# Mutating a minibinder against a bacterial ADP-ribosylglycohydrolase family protein

Target sequence: MEVCYEGSKDRQIDSNKRRACVGPVGWAFDTIEDVLVYAKCSAECTHNHPEGIKGAQATALCVLMGRKGLSKEEIRSEISARFGYNLNFTCDEIRNTYKWGGTCQDTVPQAIVAFLDGNNFEDCIRNAVSIGGDSDTIACITGSIAEAYYGVPEELYVEAFNRLTPHFKNVVTEFEEKFGNNIL

Starting binder: RPFFFFKLLVALYLEDGSDDEDSDALLLASLSNMLMIAAFTGADDDLMKKIIDEAEEIVEKSGNPELEESYEEAKENIKFLEKALAAARRN

Predicted structure:
């Protein structure tokens, strides 16, 4: 039996990065069925741990639901029911537990709650960073969902774009001209 | 705005004065996302090449074997998904 614990530390890190990279599935496909199928395929190519697959599916589905305009309560309800996650806690609750030596937590539910607790895009990112642990991965997952739900504030977009190298700017510009608005 | 900017924003915003290795990893993840979307939507070869060229430059300049391995795995994943997508469209 291949269980989560076997090779878990190094594979957990790779799995979290793969979950952060699954956002494109939530944008490229328009149905829950397709999103679930292709998010699973994406996770299975690099590792097939059931919790990694579940995390990838949940992240991509949150992206789909966010861009389709579902409410935060609709997203919370669907994700809890479908994946069995407990999403009925706050960032304040886990932040305090973490500071006092709390146990390891699955990063995907924490990232989703960081989104659910936020009042705008930037607030969601601040929540994700504040949780601790693997905060870069948590923030990337949270940011994927928040971007789909809120959009990125124009001033943050411009600041990030201006920090890119000229070559990277050209790639982004061509990508946006081809896909940015047409996918939505 | 395009979804890939949230990862870029996170890298630039959270890592003010940050470790270059962490920033490189997040920039590479952003390019991999763009490559995946381009592959799923049938982008032309010219755009795909530009994305790949930028990603390879980041990997080369980093000198980090973990980033190189991650990038190679991302490329294999994209090839696998393209095959799966092509098979599904046949039905």
């Amino acid at each position: 039996m291949e269980v989560c614990y076997e090779g878990s530390k190094d594979r957990q890190i790779d799995s979290n990065k793969r979950r952060a990279c699954v956002g494109p599935v939530g944008w490229a496909f328009d149905t829950i069925e397709d999103v679930l199928v292709y998010a699973k395929c994406s996770a299975e190519c690099t590792h097939n741990h059931p919790e990694g697959i579940k995390g990838a599916q949940a992240t991509a589905l949150c992206v789909l639901m966010g861009r389709k305009g579902l409410s935060k309560e609709e997203i919370r309800s669907e994700i809890s029911a479908r994946f069995g996650y407990n999403l009925n806690f706050t960032c304040d609750e886990i932040r305090n537990t973490y500071k006092w030596g709390g146990t390891c937590q699955d990063t995907v539910p924490q990232a989703i709650v960081a989104f659910l607790d936020g009042n705008n895009f930037e607030d969601c990112i601040r929540n994700a960073v504040s949780i601790g642990g693997d905060s870069d991965t948590i923030a990337c997952i949270t940011g994927s969902i928040a971007e789909a739900y809120y959009g990125v504030p124009e001033e943050l977009y411009v600041e990030a774009f201006n920090r890119l190298t000229p070559h990277f700017k050209n790639v982004v510009t061509e990508f946006e001209e081809k896909f940015g608005n047409n996918i939505l | 705005r395009p979804f890939f900017f949230f990862k870029l924003l996170v890298a630039l915003y959270l890592e003010d004065g940050s470790d270059d290795e962490d920033s490189d990893a997040l920039l590479l993840a952003s390019l991999s996302n763009m490559l995946m979307i381009a592959a799923f939507t049938g982008a032309d070869d010219d755009l795909m090449k530009k994305i790949i060229d930028e990603a390879e430059e980041i990997v080369e300049k980093s000198g980090n074997p973990e980033l190189e391995e991650s990038y190679e795995e991302a490329k294999e994943n994209i090839k696998f998904l393209e095959k799966a997508l092509a098979a599904a469209r046949r039905n």

All structures and binding outcomes here are computed predictions, not laboratory measurements.

## Round 1: p.Ala29Met, p.Leu47Asp

What do p.Ala29Met and p.Leu47Asp do to the starting binder? They make it inferior by the score, so the parent sequence, the best design so far, stays.

Binder Leu47 lies against target Glu174, Phe175, Lys178 and Phe179. Aspartate keeps only Lys178, forming a salt bridge, while binder Met29 reaches target Lys17 and Cys21 and the pose shifts. Uncovering the phenylalanines probably costs more than these additions repay.

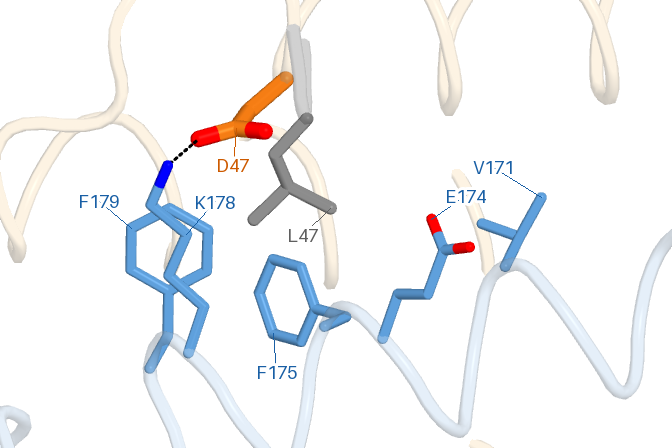
p.Leu47Asp, old side chain gray and new orange, with target Glu174, Phe175, Lys178 and Phe179 in blue. Only one of the repeated predictions is pictured each time, with dashes for its possible hydrogen bonds; the discussion ignores those that don't recur across predictions.

## Round 2: p.Ile37Phe, p.Glu76Arg, p.Leu85Ala

How do p.Ile37Phe, p.Glu76Arg and p.Leu85Ala fare? The trio is superior by the score and becomes the parent sequence.

In the binder's second helix, Ile37 touches target Pro24 and Phe175, whereas phenylalanine spans Trp27, Ala28, Phe175 and Phe179. Binder position 76 has no lasting target contact either way, and position 85 trades target Phe29 for Tyr38. Filling an aromatic patch is the likeliest benefit, though no mutation is tested alone.

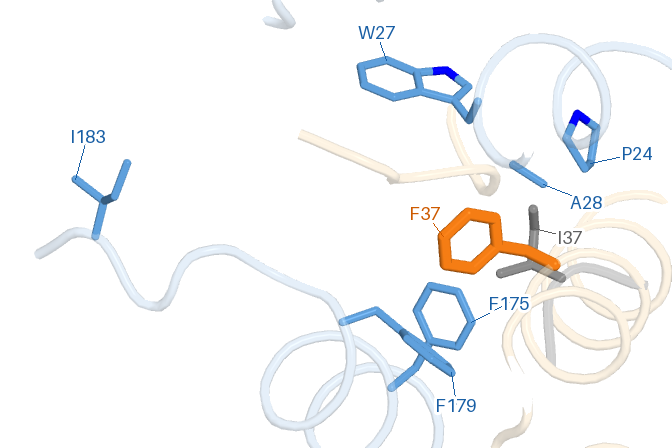
p.Ile37Phe among target Trp27, Ala28, Phe175 and Phe179.

## Round 3: p.Pro2Ala, p.Leu26Ala, p.Phe37Tyr

What follows from p.Pro2Ala, p.Leu26Ala and p.Phe37Tyr? The score is about level, and none is kept.

In a shifted pose, binder Tyr37 retains target Phe175 but exchanges its other partners for Pro24, Val171 and Val172, perhaps an even trade. Binder position 2 leaves target Trp27, and both new alanines only graze the target.

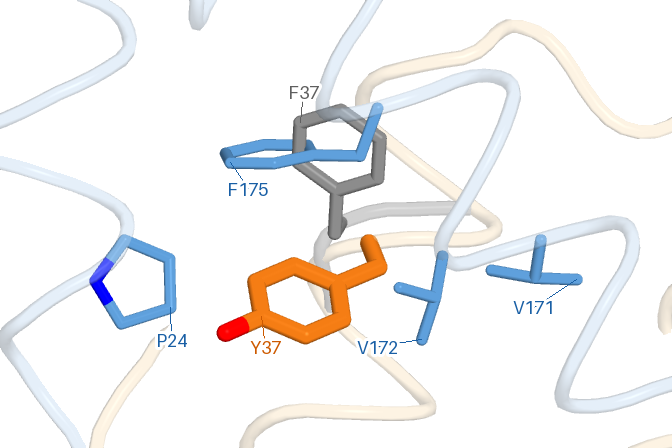
p.Phe37Tyr by target Pro24, Val171, Val172 and Phe175, with the old binder overlaid on the new pose.

## Round 4: p.Met36Thr, p.Glu73Lys

Do p.Met36Thr and p.Glu73Lys matter? Hardly, by the score, so the parent sequence stands.

The pose moves, but binder position 36 still meets target Pro24. Reversing the charge at binder position 73 swaps a salt bridge with target Arg18 for one with Asp14, suggesting this surface accommodates either sign.

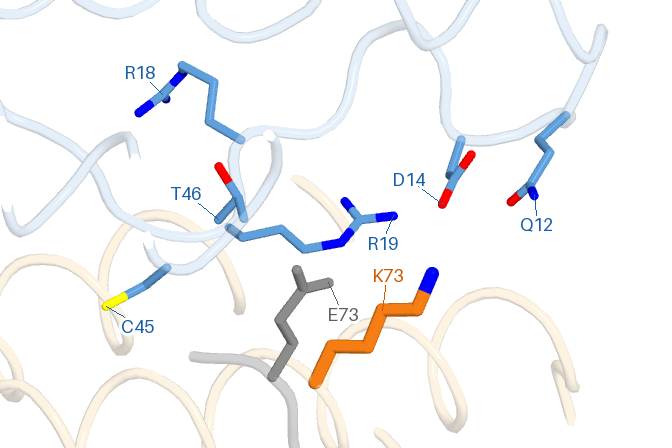
p.Glu73Lys near target Asp14, Arg18 and Thr46.

## Round 5: p.Asp16Gln, p.Glu69Trp

What about p.Asp16Gln with p.Glu69Trp? They roughly tie with the parent sequence and are dropped.

Binder Asp16 and Glu69 merely brush target Arg163 and Arg11, respectively, and their replacements find no stable partner. Both positions appear peripheral.

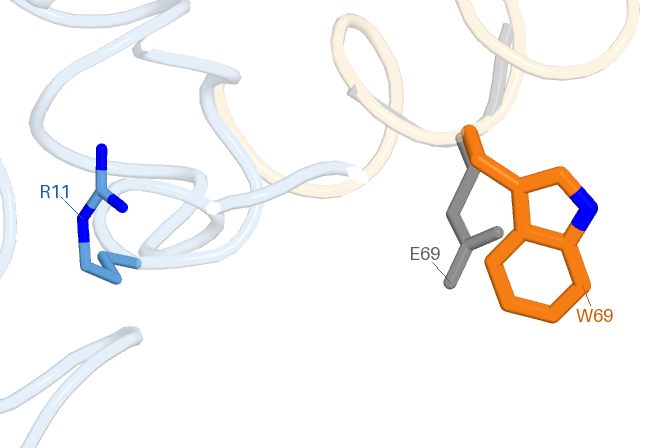
p.Glu69Trp with target Arg11.

## Round 6: p.Phe6Tyr, p.Leu12Asn, p.Leu47Phe

Where do p.Phe6Tyr, p.Leu12Asn and p.Leu47Phe lead? To a comparable score, leaving the parent sequence in place.

The binder's ring at position 6 moves from target Cys140, Gly143 and Ser144 to Tyr157, and position 12 releases target Ala160 and Arg163. The contacts do not explain why this costs so little. Binder Phe47, unlike aspartate, preserves all of leucine's partners.

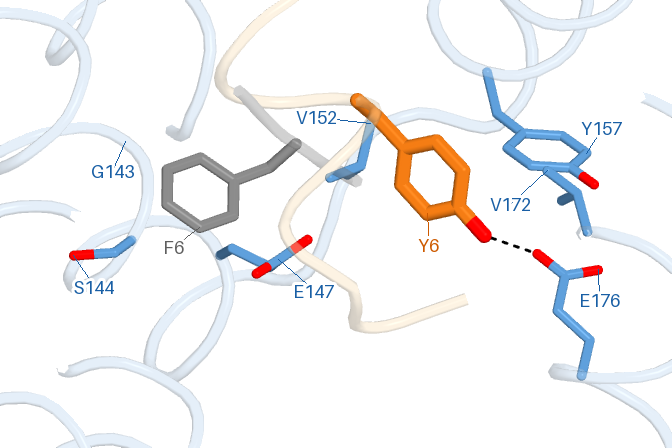
p.Phe6Tyr with target Gly143, Ser144 and Tyr157.

## Round 7: p.Arg1Ser, p.Pro2Ala, p.Leu9Ile

How does the binder take p.Arg1Ser, p.Pro2Ala and p.Leu9Ile? Its score barely moves, and the mutations are set aside.

In the binder's opening loop, Ser1 skims the target and position 2 switches from target Trp27 to Tyr157. Binder position 9 keeps target Val152 and replaces Ala160 with Phe121 and Leu156, plausibly equivalent hydrophobic packing.

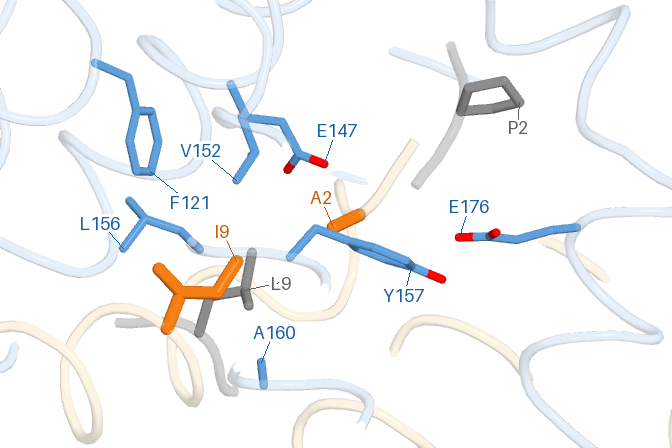
p.Leu9Ile and p.Pro2Ala with target Phe121, Val152, Leu156 and Tyr157.

## Round 8: p.Phe5Asp, p.Asp22Phe, p.Leu31Gln

What happens with p.Phe5Asp, p.Asp22Phe and p.Leu31Gln? By the score, this variant is inferior, and it is discarded.

Binder position 5 loses target Val172, and the pose shifts. Binder Phe22 removes a likely repulsion from target Asp136 and meets Arg163, while binder Gln31 stays on target Phe168. Putting polar groups by hydrophobic surfaces may outweigh that relief.

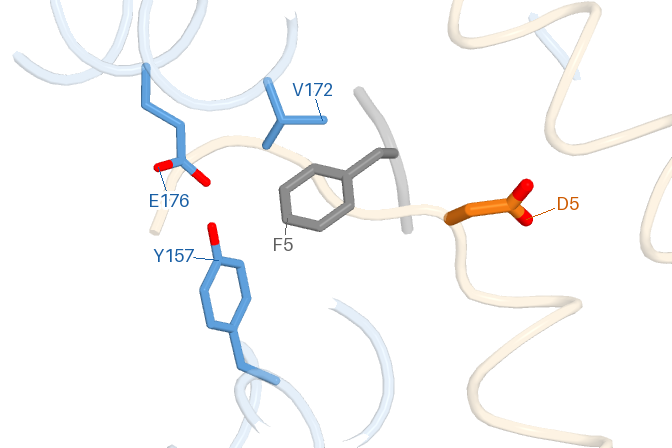
p.Phe5Asp with target Tyr157, Val172 and Glu176.

## Round 9: p.Phe40Pro, p.Ser70His, p.Leu81Arg

And p.Phe40Pro, p.Ser70His and p.Leu81Arg? Together they are inferior by the score, so the parent sequence remains.

Binder Phe40 covers target Val25, Ala28 and Phe29, but proline, which tends to disrupt helices, retains only Phe29. Binder Arg81 keeps target Cys41 and loses Ser42, while binder position 70 stays marginal. Reduced hydrophobic packing is a reasonable explanation.

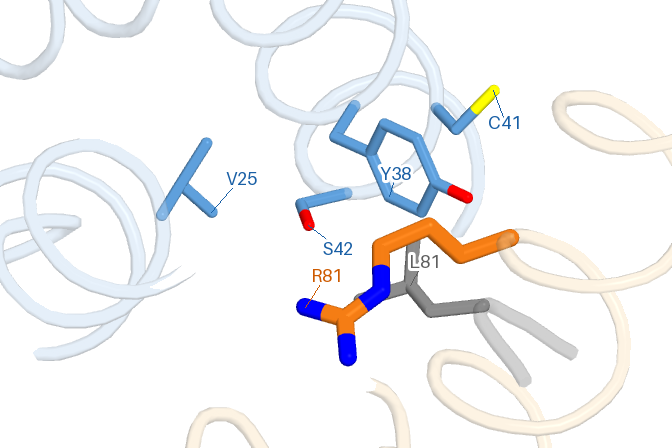
p.Leu81Arg beside target Tyr38, Cys41 and Ser42.

## Round 10: p.Phe3Asn, p.Phe37Val, p.Glu54Arg

How do p.Phe3Asn, p.Phe37Val and p.Glu54Arg compare? They are far inferior by the score and go no further.

No reliable pose emerges, so the new contacts are unknown. In the parent sequence, Phe3 meets target Glu176, Phe37 fills the aromatic patch, and Glu54 hydrogen-bonds to target His167. Disturbing all three sites at once may remove too much support.

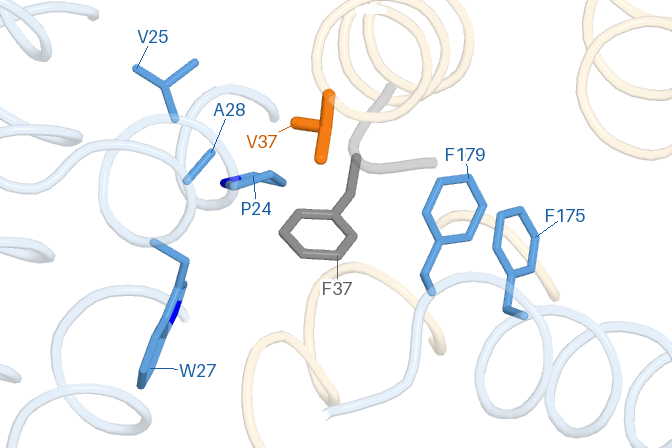
p.Phe37Val with target Trp27, Ala28, Phe175 and Phe179.

## Round 11: p.Glu54Trp, p.Glu69Leu, p.Ser70Gly

What comes of p.Glu54Trp, p.Glu69Leu and p.Ser70Gly? The result is inferior by the score and is not adopted.

Binder Trp54 gives up the hydrogen bond to target His167 and spreads over Leu164, Phe168, Val171 and Val172. Meanwhile, binder Leu31 and Met34 lose target Phe168 and Val172, respectively, suggesting crowding. Binder Leu69 and Gly70 hold no target contact, and glycine may loosen their helix.

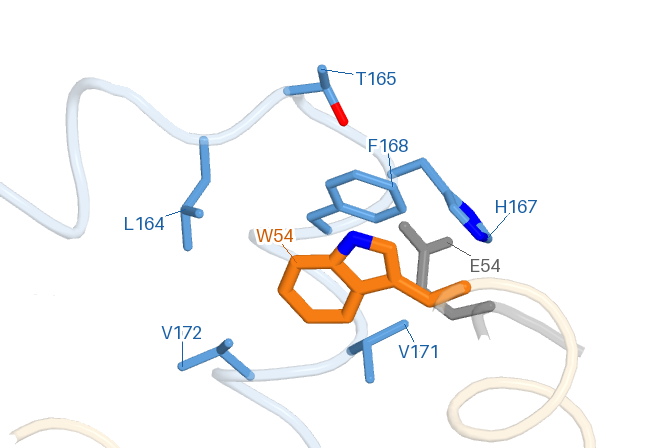
p.Glu54Trp with target Leu164, His167, Phe168 and Val171.

## Round 12: p.Phe5Met, p.Ala88Arg

What is the effect of p.Phe5Met and p.Ala88Arg? Superior by the score, this pair enters the parent sequence.

In the binder's fourth helix, Arg88 keeps alanine's contact with target Tyr38 and is long enough to form a salt bridge with Asp34. Binder Met5 touches target Val172 more lightly than phenylalanine does. The charge pair seems the likelier contributor, but is not tested separately.

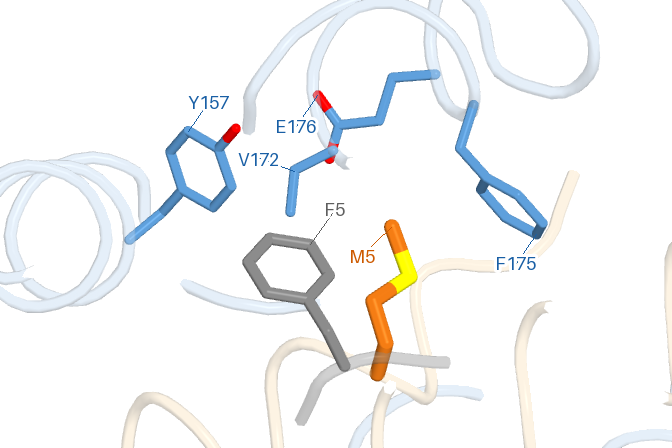
p.Phe5Met with target Tyr157, Val172 and Phe175.

## Round 13: p.Tyr13Trp, p.Ala85Met

Do p.Tyr13Trp and p.Ala85Met change the picture? The score is essentially unchanged, and neither is retained.

As the pose shifts, binder position 13 moves from target Leu156 to Arg163. Binder Met85 rests on target Phe29 and Tyr38, where alanine only grazes Tyr38. Extra bulk here brings no evident benefit.

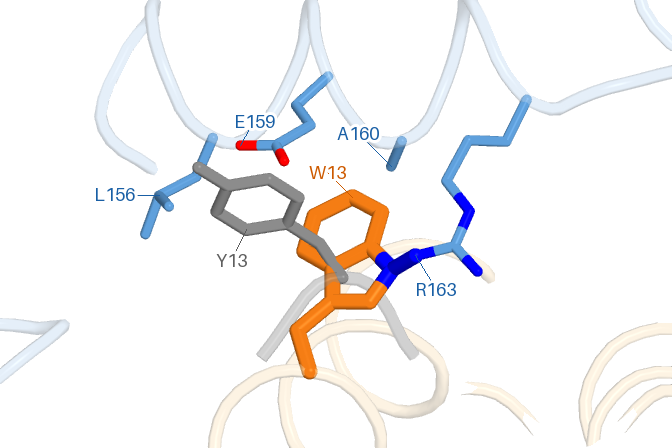
p.Tyr13Trp with target Leu156 and Arg163.

## Round 14: p.Leu9Val, p.Leu27Gln, p.Glu54Leu

How do p.Leu9Val, p.Leu27Gln and p.Glu54Leu turn out? All three are carried forward, as the variant is superior by the score.

In the binder's third helix, Leu54 keeps target His167 and Phe168 and adds Val171. Leucine may suit this greasy patch without tryptophan's bulk or arginine's charge. Binder Val9 exchanges target Ala160 for Phe121 and Leu156, and neighbouring Val10 gains target Ile125, so credit may be shared. Binder Gln27 stays on target Phe168.

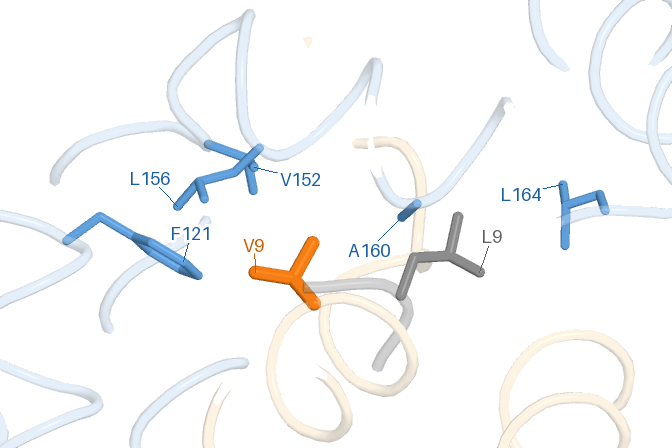
p.Leu9Val with target Phe121, Leu156 and Ala160.

## Round 15: p.Phe6His, p.Ala43Met

What do p.Phe6His and p.Ala43Met bring? A similar score, so the parent sequence holds.

Binder His6 hydrogen-bonds to target Glu147 and trades Cys140 for Phe121, while binder loop position 43 loses target Phe179. Gains and losses may cancel.

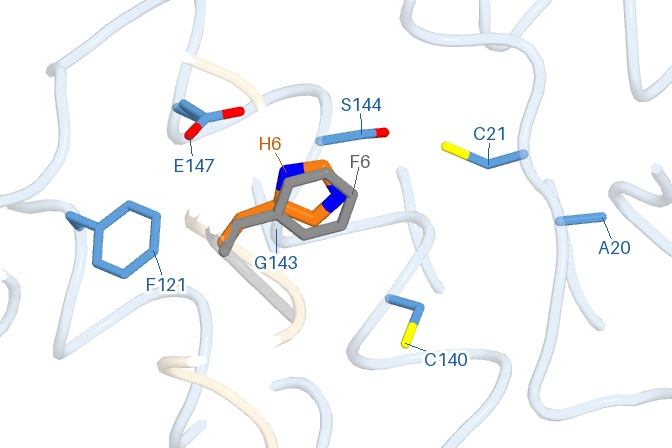
p.Phe6His with target Phe121, Gly143, Ser144 and Glu147.

## What this target wants

The best design comes from round 14 and is far superior to the start by the score. It carries p.Phe5Met, p.Leu9Val, p.Leu27Gln, p.Ile37Phe, p.Glu54Leu, p.Glu76Arg, p.Leu85Ala and p.Ala88Arg, and its interface is confidently predicted.

Final sequence: RPFFMFKLVVALYLEDGSDDEDSDALQLASLSNMLMFAAFTGADDDLMKKIIDLAEEIVEKSGNPELEESYEEAKRNIKFLEKAAAARRRN

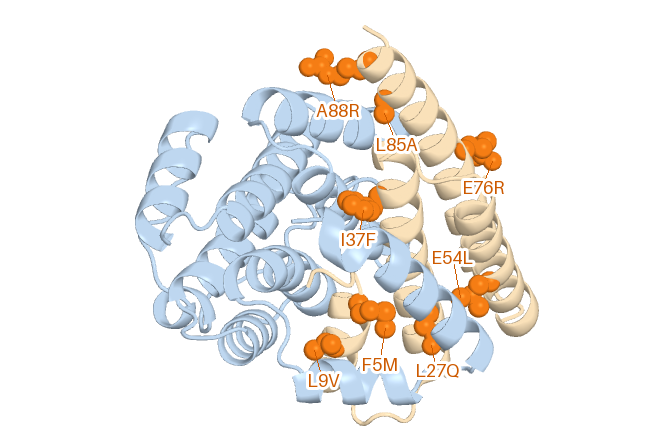
The final complex, target pale blue and binder pale orange, with mutated side chains as orange spheres.

Since mutations come in groups, each position's preference is an inference. The predictions favor a hydrophobic centre: an aromatic ring at binder position 37 and leucine or phenylalanine at 47, both against target Phe175, with binder Phe40 and Leu81 preserved. They also favor medium-sized leucine at binder position 54, beside target Phe168. In the binder's first helix, a nonpolar side chain fits position 5, a ring fits 6 and a branched aliphatic fits 9. Complementary charges, such as binder Arg88 opposite target Asp34, appear useful at the rim.

The predictions disfavor combinations that put aspartate at binder position 5 or 47, valine at 37, proline at 40, arginine at 81, or tryptophan or arginine at 54.